# Fitting a helical minibinder to a Shewanella Hpt domain

A patch of oily side chains bordered by charges poses a double problem: a binder must cover the patch without stranding the charged groups away from water. This site on a Shewanella Hpt domain-containing protein is such a surface, with methionines and isoleucines in the middle, aspartates at one end and lysines at the other.

Target sequence: MEHYQQFLDTLDNDTDMVDIILNMYKEEHGEDIIKIKSSYADKNLDELFHVSHSLKGVISNFFEQEICDLLENIETSSKSGEVPPSEVIDTVCHKIEGLNQQIDKILMS

Starting binder, 79 residues: SYKGMPKKELLAALEEKEAKLRGVVLELDKASQELSRLQFEKAGEGKIDAAENAVQALIHYGLAYMKLIKIIEREIEKA

Every structure here is predicted, and every verdict on binding is computed from those models rather than measured. Each candidate is made from the parent sequence, the best design so far, and compared with it. Changes always refer to the binder.

## Helix 2 across the middle of the site

The first candidate combines D49->K and Y61->N on the binder's helix 2. D49 forms a salt bridge with target K56, and Y61 rests against target L11 and I21. Computed binding goes down sharply, and the model cannot place the binder reliably. Charge repulsion and lost hydrophobic surface are both plausible causes, but their effects cannot be separated.

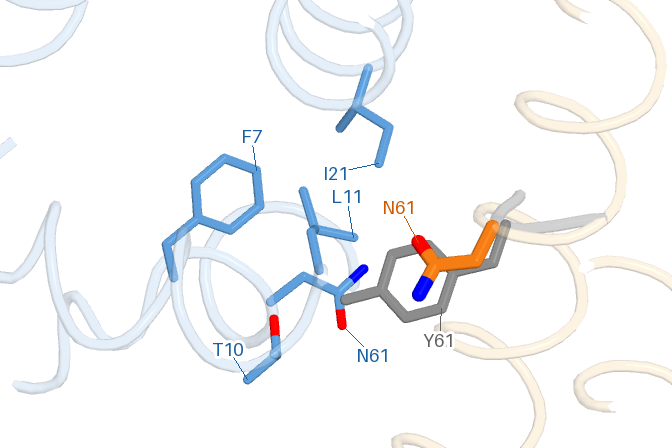
Y61->N near target L11, I21 and N61, with the old side chain gray, the new one orange and target residues blue. Throughout, dashed lines are the polar contacts of just the one model drawn; the text goes by what most predictions agree on, which may be fewer bonds.

Next come H60->F and Y61->M, where the histidine touches target M24 and the tyrosine target L11 and I21. Computed binding goes up, and this becomes the parent sequence. F60 nestles among target I21, M24, Y25 and V58, while M61 meets target I21 and N61. Fuller coverage of the hydrophobic patch probably helps, though the credit belongs to the pair.

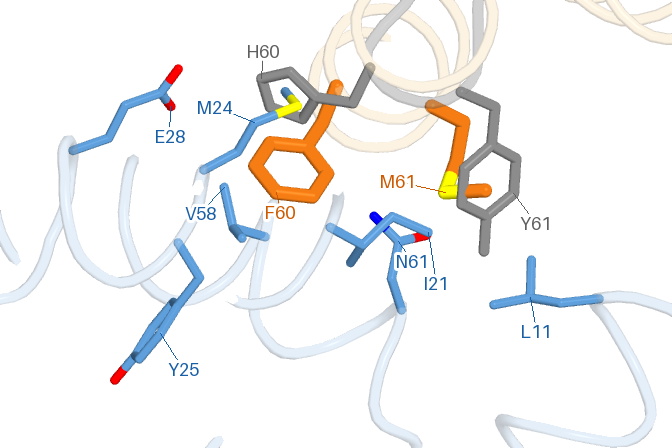
H60->F and Y61->M among target I21, M24, Y25, V58 and N61.

L63->K replaces a helix 2 leucine that only grazes target M24. The change is predicted to be tolerated, without gain, and is not kept. The lysine lies along target M24 and pairs with target E28. An exposed salt bridge may earn little because water already satisfies both charges.

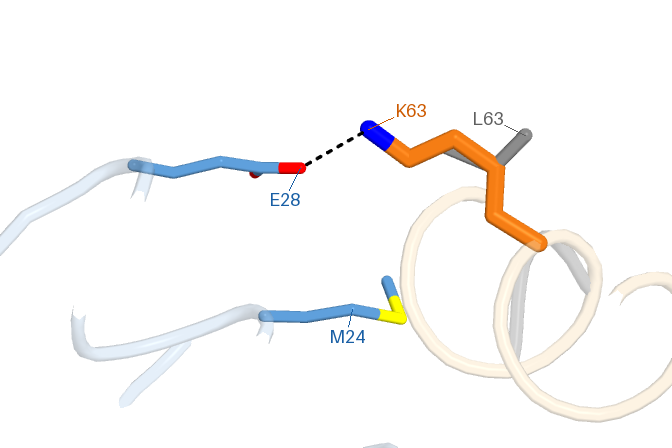
L63->K beside target M24 and E28.

N53->E puts an acid where a helix 2 asparagine leans on target K56 and G57. Computed binding holds steady, so the parent sequence stays. The glutamate adds a salt bridge to target K56 but also approaches target E75, and attraction and repulsion may cancel.

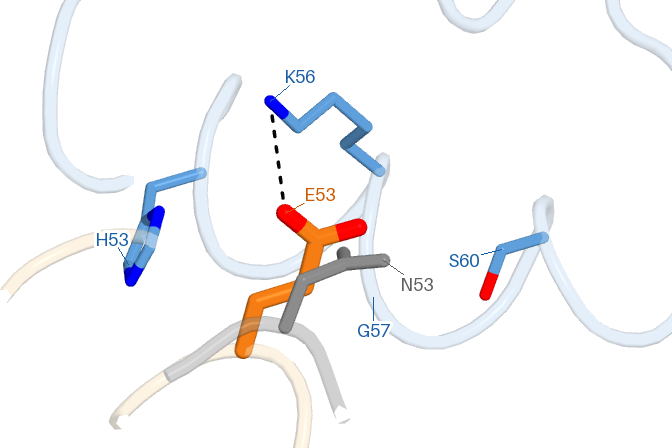
N53->E near target H53, K56, G57 and S60.

E52->D shortens a helix 2 acid that hydrogen-bonds to target H53, while A64->L enlarges an alanine tucked against target M17, I21 and M24. The pair is predicted to be severely damaging, and no dependable complex emerges. Leucine may be too large for the alanine's space, although this candidate does not isolate it.

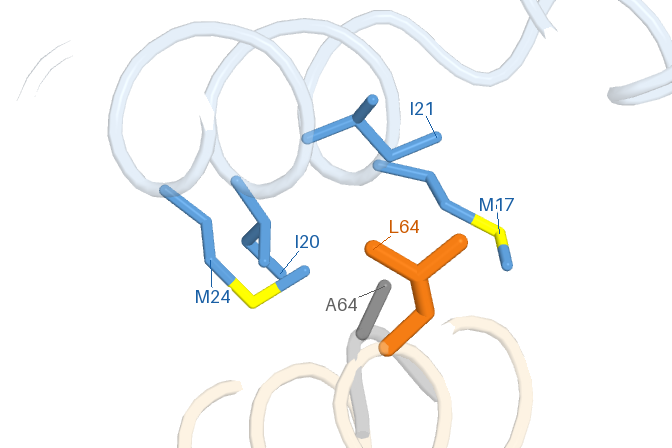
A64->L facing target M17, I20, I21 and M24.

## The acidic end and the edge of the patch

K17->Y alters a helix 1 lysine paired with target D14, and K67->V a helix 2 lysine lying across target I20 and M24. Computed binding falls steeply. The tyrosine hydrogen-bonds to target D14 and touches target M17, but the salt bridge is gone, and the valine reaches only target I20. Lost charge pairing and shorter reach could both contribute, since lysine offers a long nonpolar stem as well as a charge.

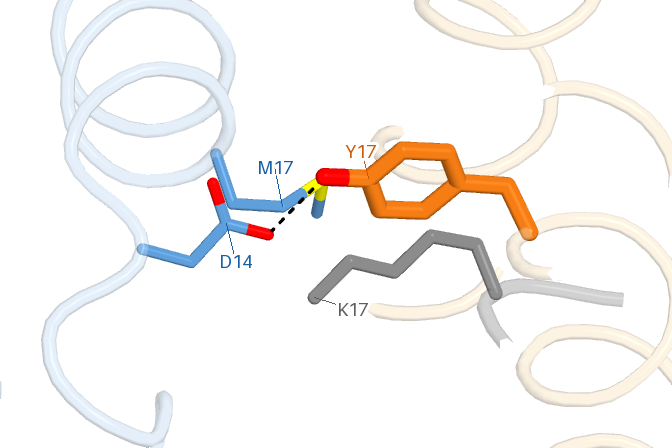
K17->Y beside target D14 and M17.

In the binder's opening loop, S1->G replaces a serine that brushes target D16. With it comes Y65->E, at a helix 2 ring resting on target M17. Computed binding goes down. The glycine backbone hydrogen-bonds to target D16, and the glutamate still meets target M17. A carboxylate is probably a poorer neighbour for methionine than a ring, though the loop change may also matter.

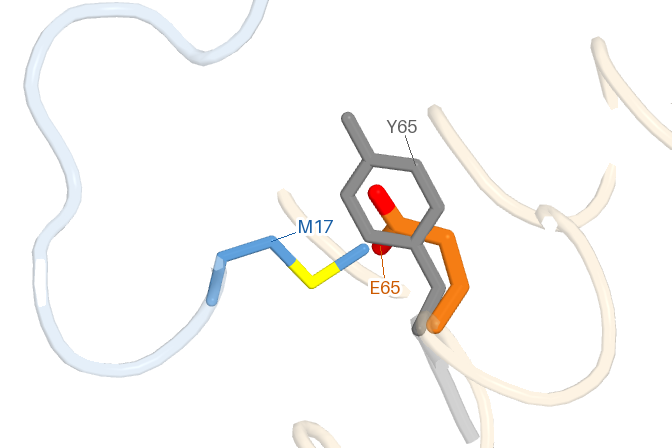
Y65->E next to target M17.

## The hydrophobic centre and its polar neighbours

F60->I and A64->K alter the binder's ring among target I21, M24, Y25 and V58 and its alanine against target M17, I21 and M24. Together they are predicted to be highly damaging. The binder adopts a different pose, with its isoleucine keeping only target V58 and its lysine skimming target N61. A long, charged residue in a tight oily space, combined with loss of the ring, probably disrupts the fit.

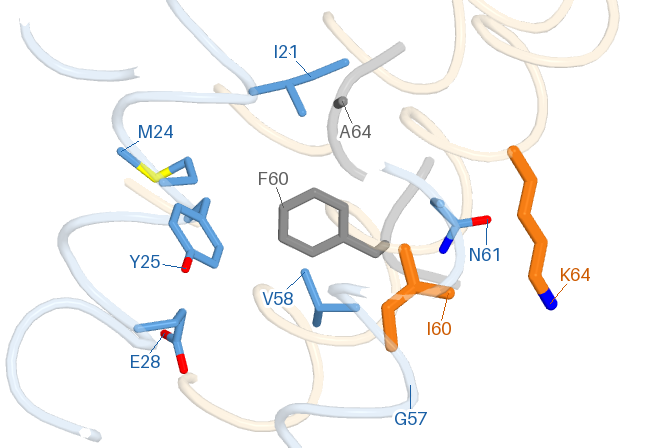
F60->I and A64->K with target I21, M24, Y25, V58 and N61.

E52->M replaces the acid bonded to target H53, and A57->Q extends a helix 2 alanine whose backbone hydrogen-bonds to target N61. Computed binding drops. The methionine touches target H53 without a hydrogen bond, and the glutamine bonds to target S60. Meanwhile, binder F60 loses target Y25 and binder M61 loses target N61, suggesting that the new bond does not repay the disturbance around it.

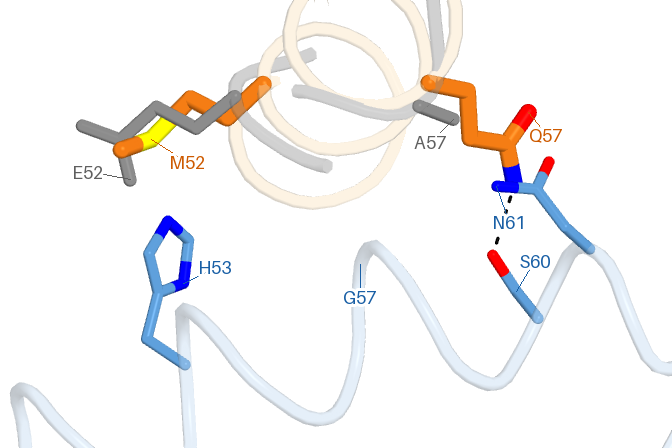
E52->M and A57->Q near target H53, G57, S60 and N61.

Another candidate joins M61->E, at the methionine touching target I21 and N61, with Y65->H, at the ring on target M17. Computed binding goes down a long way. The histidine retains target M17, but the glutamate abandons the methionine's partners and hardly reaches target M17. The cost of bringing charge onto a nonpolar surface is a likely contributor.

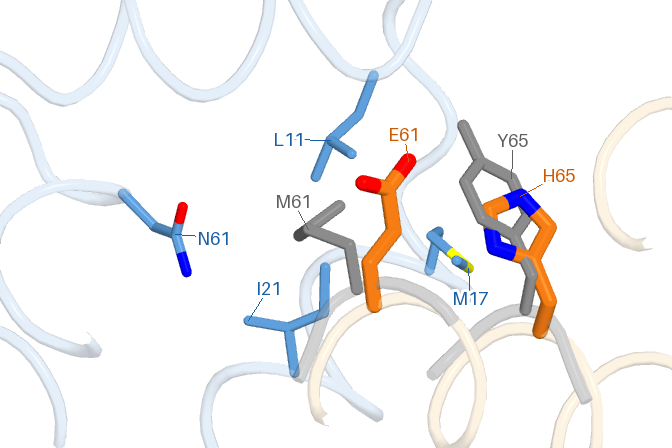
M61->E and Y65->H with target L11, M17, I21 and N61.

E52->A and N53->L make adjacent binder positions nonpolar, the first bonded to target H53 and the second beside target K56 and G57. The combination is predicted to be very damaging, leaving the binder's placement uncertain. This stretch of the target seems to prefer polar partners, though either change could be responsible.

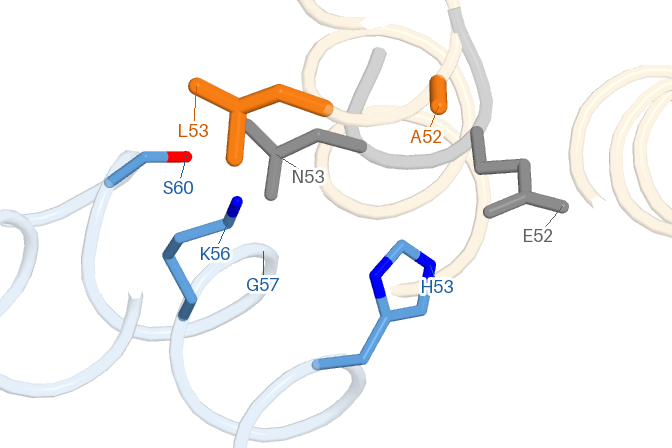
E52->A and N53->L near target H53, K56, G57 and S60.

F60->K, on its own, exchanges the ring seated among target I21, M24, Y25 and V58 for a flexible cation. Computed binding goes down. The lysine keeps target M24 and finds a salt bridge with target E28, but gives up the ring's other partners. Some outlying contacts disappear too. Hydrophobic coverage appears to be worth more here than an ion pair.

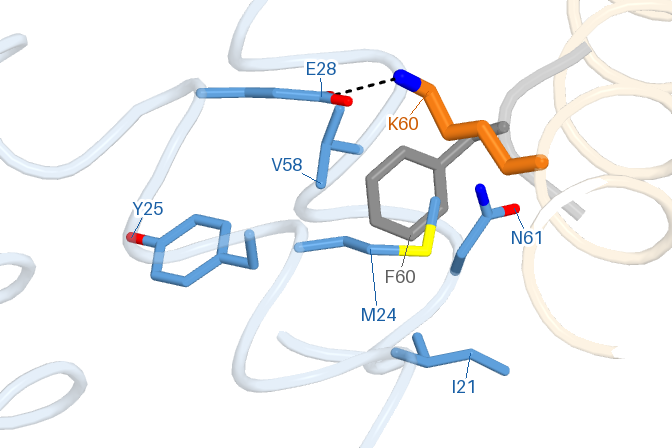
F60->K among target I21, M24, Y25, E28 and V58.

S1->N, at the serine just reaching target D16, accompanies M61->E, at the methionine against target I21 and N61. Computed binding declines sharply. The asparagine backbone bonds to target D16, while the glutamate again makes only glancing contact with target M17. Large losses in both candidates carrying M61->E point toward that change, although it is never tested alone.

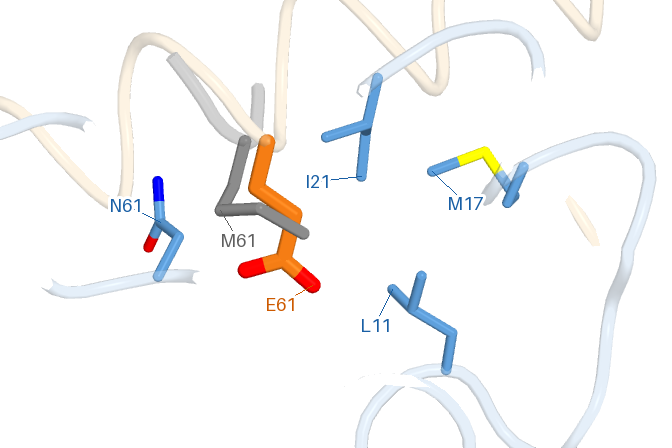
M61->E with target L11, M17, I21 and N61.

Q56->I replaces a helix 2 glutamine in loose contact with target H53, S54 and G57. It is predicted to be advantageous and joins the parent sequence. The isoleucine settles onto target G57. Glycine has no side chain, so it can leave a shallow hollow on a helix, which a branched nonpolar residue may fill well.

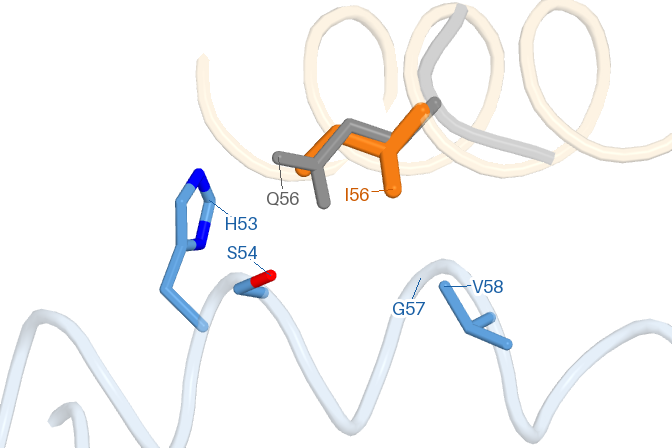
Q56->I opposite target H53, S54, G57 and V58.

## The charged borders

E16->Q neutralizes a helix 1 acid close to target D12, and M66->Q alters a helix 2 residue with no consistent target contact. Computed binding is essentially unchanged, and neither is retained. The glutamine at 16 only brushes target D12, and the one at 66 still has no regular partner. The repulsion removed is probably weak.

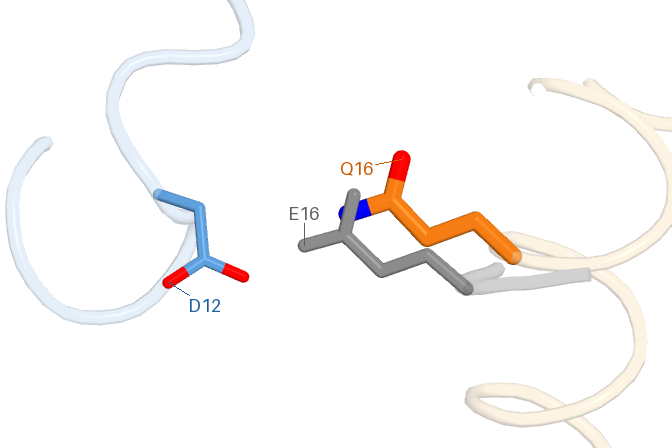
E16->Q beside target D12.

E16->D instead shortens the acid near target D12 while preserving its charge. This is predicted to be tolerated, and the parent sequence stands. The aspartate makes no lasting contact with the target. Both results suggest that binder position 16 contributes little, perhaps because water screens the charges.

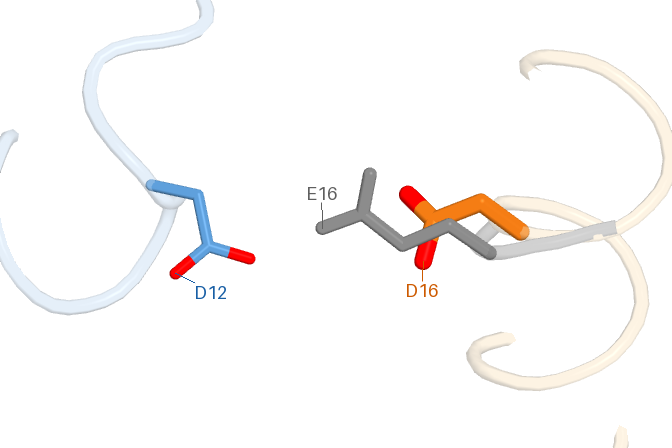
E16->D beside target D12.

Y2->K replaces a loop tyrosine that hydrogen-bonds to target D14 and rests on target D16, while E45->M replaces a helix 2 acid touching target K79. Computed binding stays level, and the pair is not carried forward. The lysine forms a salt bridge with target D16, and the methionine maintains contact with target K79. These may simply be trades of similar value.

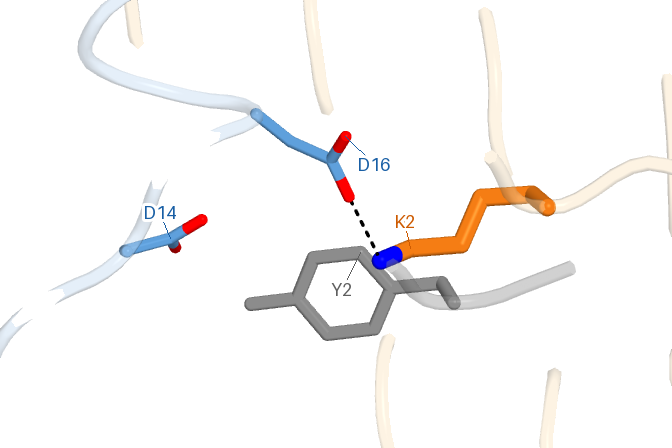
Y2->K near target D14 and D16.

E52->D and N53->E now come together. In the parent sequence, E52 touches and hydrogen-bonds to target H53, and N53 bonds to the backbone of target G57. Computed binding goes up, and both changes are kept. Binder D52 preserves the bond to target H53, E53 pairs with target K56 despite nearby target E75, and binder D49 gains a salt bridge to target K79. Since N53->E alone is neutral in an earlier parent sequence, the gain may reflect a joint rearrangement of these acids. The result also makes A64->L the likelier culprit in the earlier candidate containing E52->D.

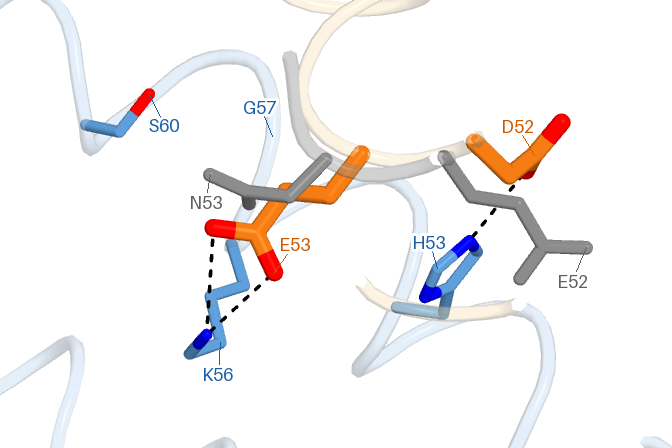
E52->D and N53->E with target H53, K56, G57 and S60.

Y2->N shrinks the loop tyrosine that touches and hydrogen-bonds to target D14 and D16, while K20->R alters a helix 1 lysine paired with target D12. The combination is predicted to be strongly damaging, and no reliable arrangement is found. The contacts do not explain so large a loss, as arginine keeps the charge and another candidate tolerates losing the tyrosine.

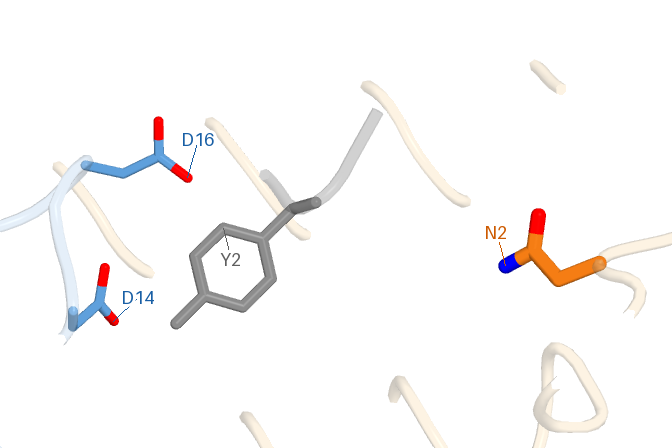
Y2->N near target D14 and D16, with the variant laid onto the parent sequence's pose.

## The interface as a whole

The best design carries E52->D, N53->E, Q56->I, H60->F and Y61->M. Its computed binding is far above that of the starting binder, and its interface is modelled with confidence.

Final sequence: SYKGMPKKELLAALEEKEAKLRGVVLELDKASQELSRLQFEKAGEGKIDAADEAVIALIFMGLAYMKLIKIIEREIEKA

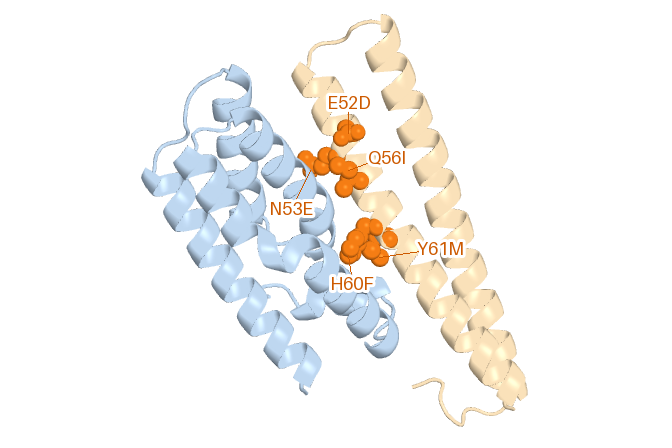
The final complex, with the target pale blue, the binder pale orange and side chains that differ from the start as orange spheres.

The predictions favor a nonpolar face along the binder's helix 2. It has an aromatic ring at 60 among target I21, M24, Y25 and V58, isoleucine at 56 over target G57, methionine at 61 and a small residue at 64. Binder A57 sits close to target N61, while binder Y65, K67, L68 and I71 extend the cover around target M17 and I20.

At the borders, the predictions favor complementary polar groups: binder acids at 45, 49 and 53 facing target K56 and K79, a hydrogen-bonding acid at 52 for target H53, and lysines at 17 and 20 facing target D14 and D12. Binder positions 16, 45, 63 and 66 tolerate the changes tried.

The models argue against charge at binder positions 60, 61 and 65, bulk at 64, and stripping the polar groups from 52 and 53, although most of that evidence comes from paired changes. A new salt bridge alone is no assurance of better predicted binding, especially when it costs hydrophobic contact in the centre.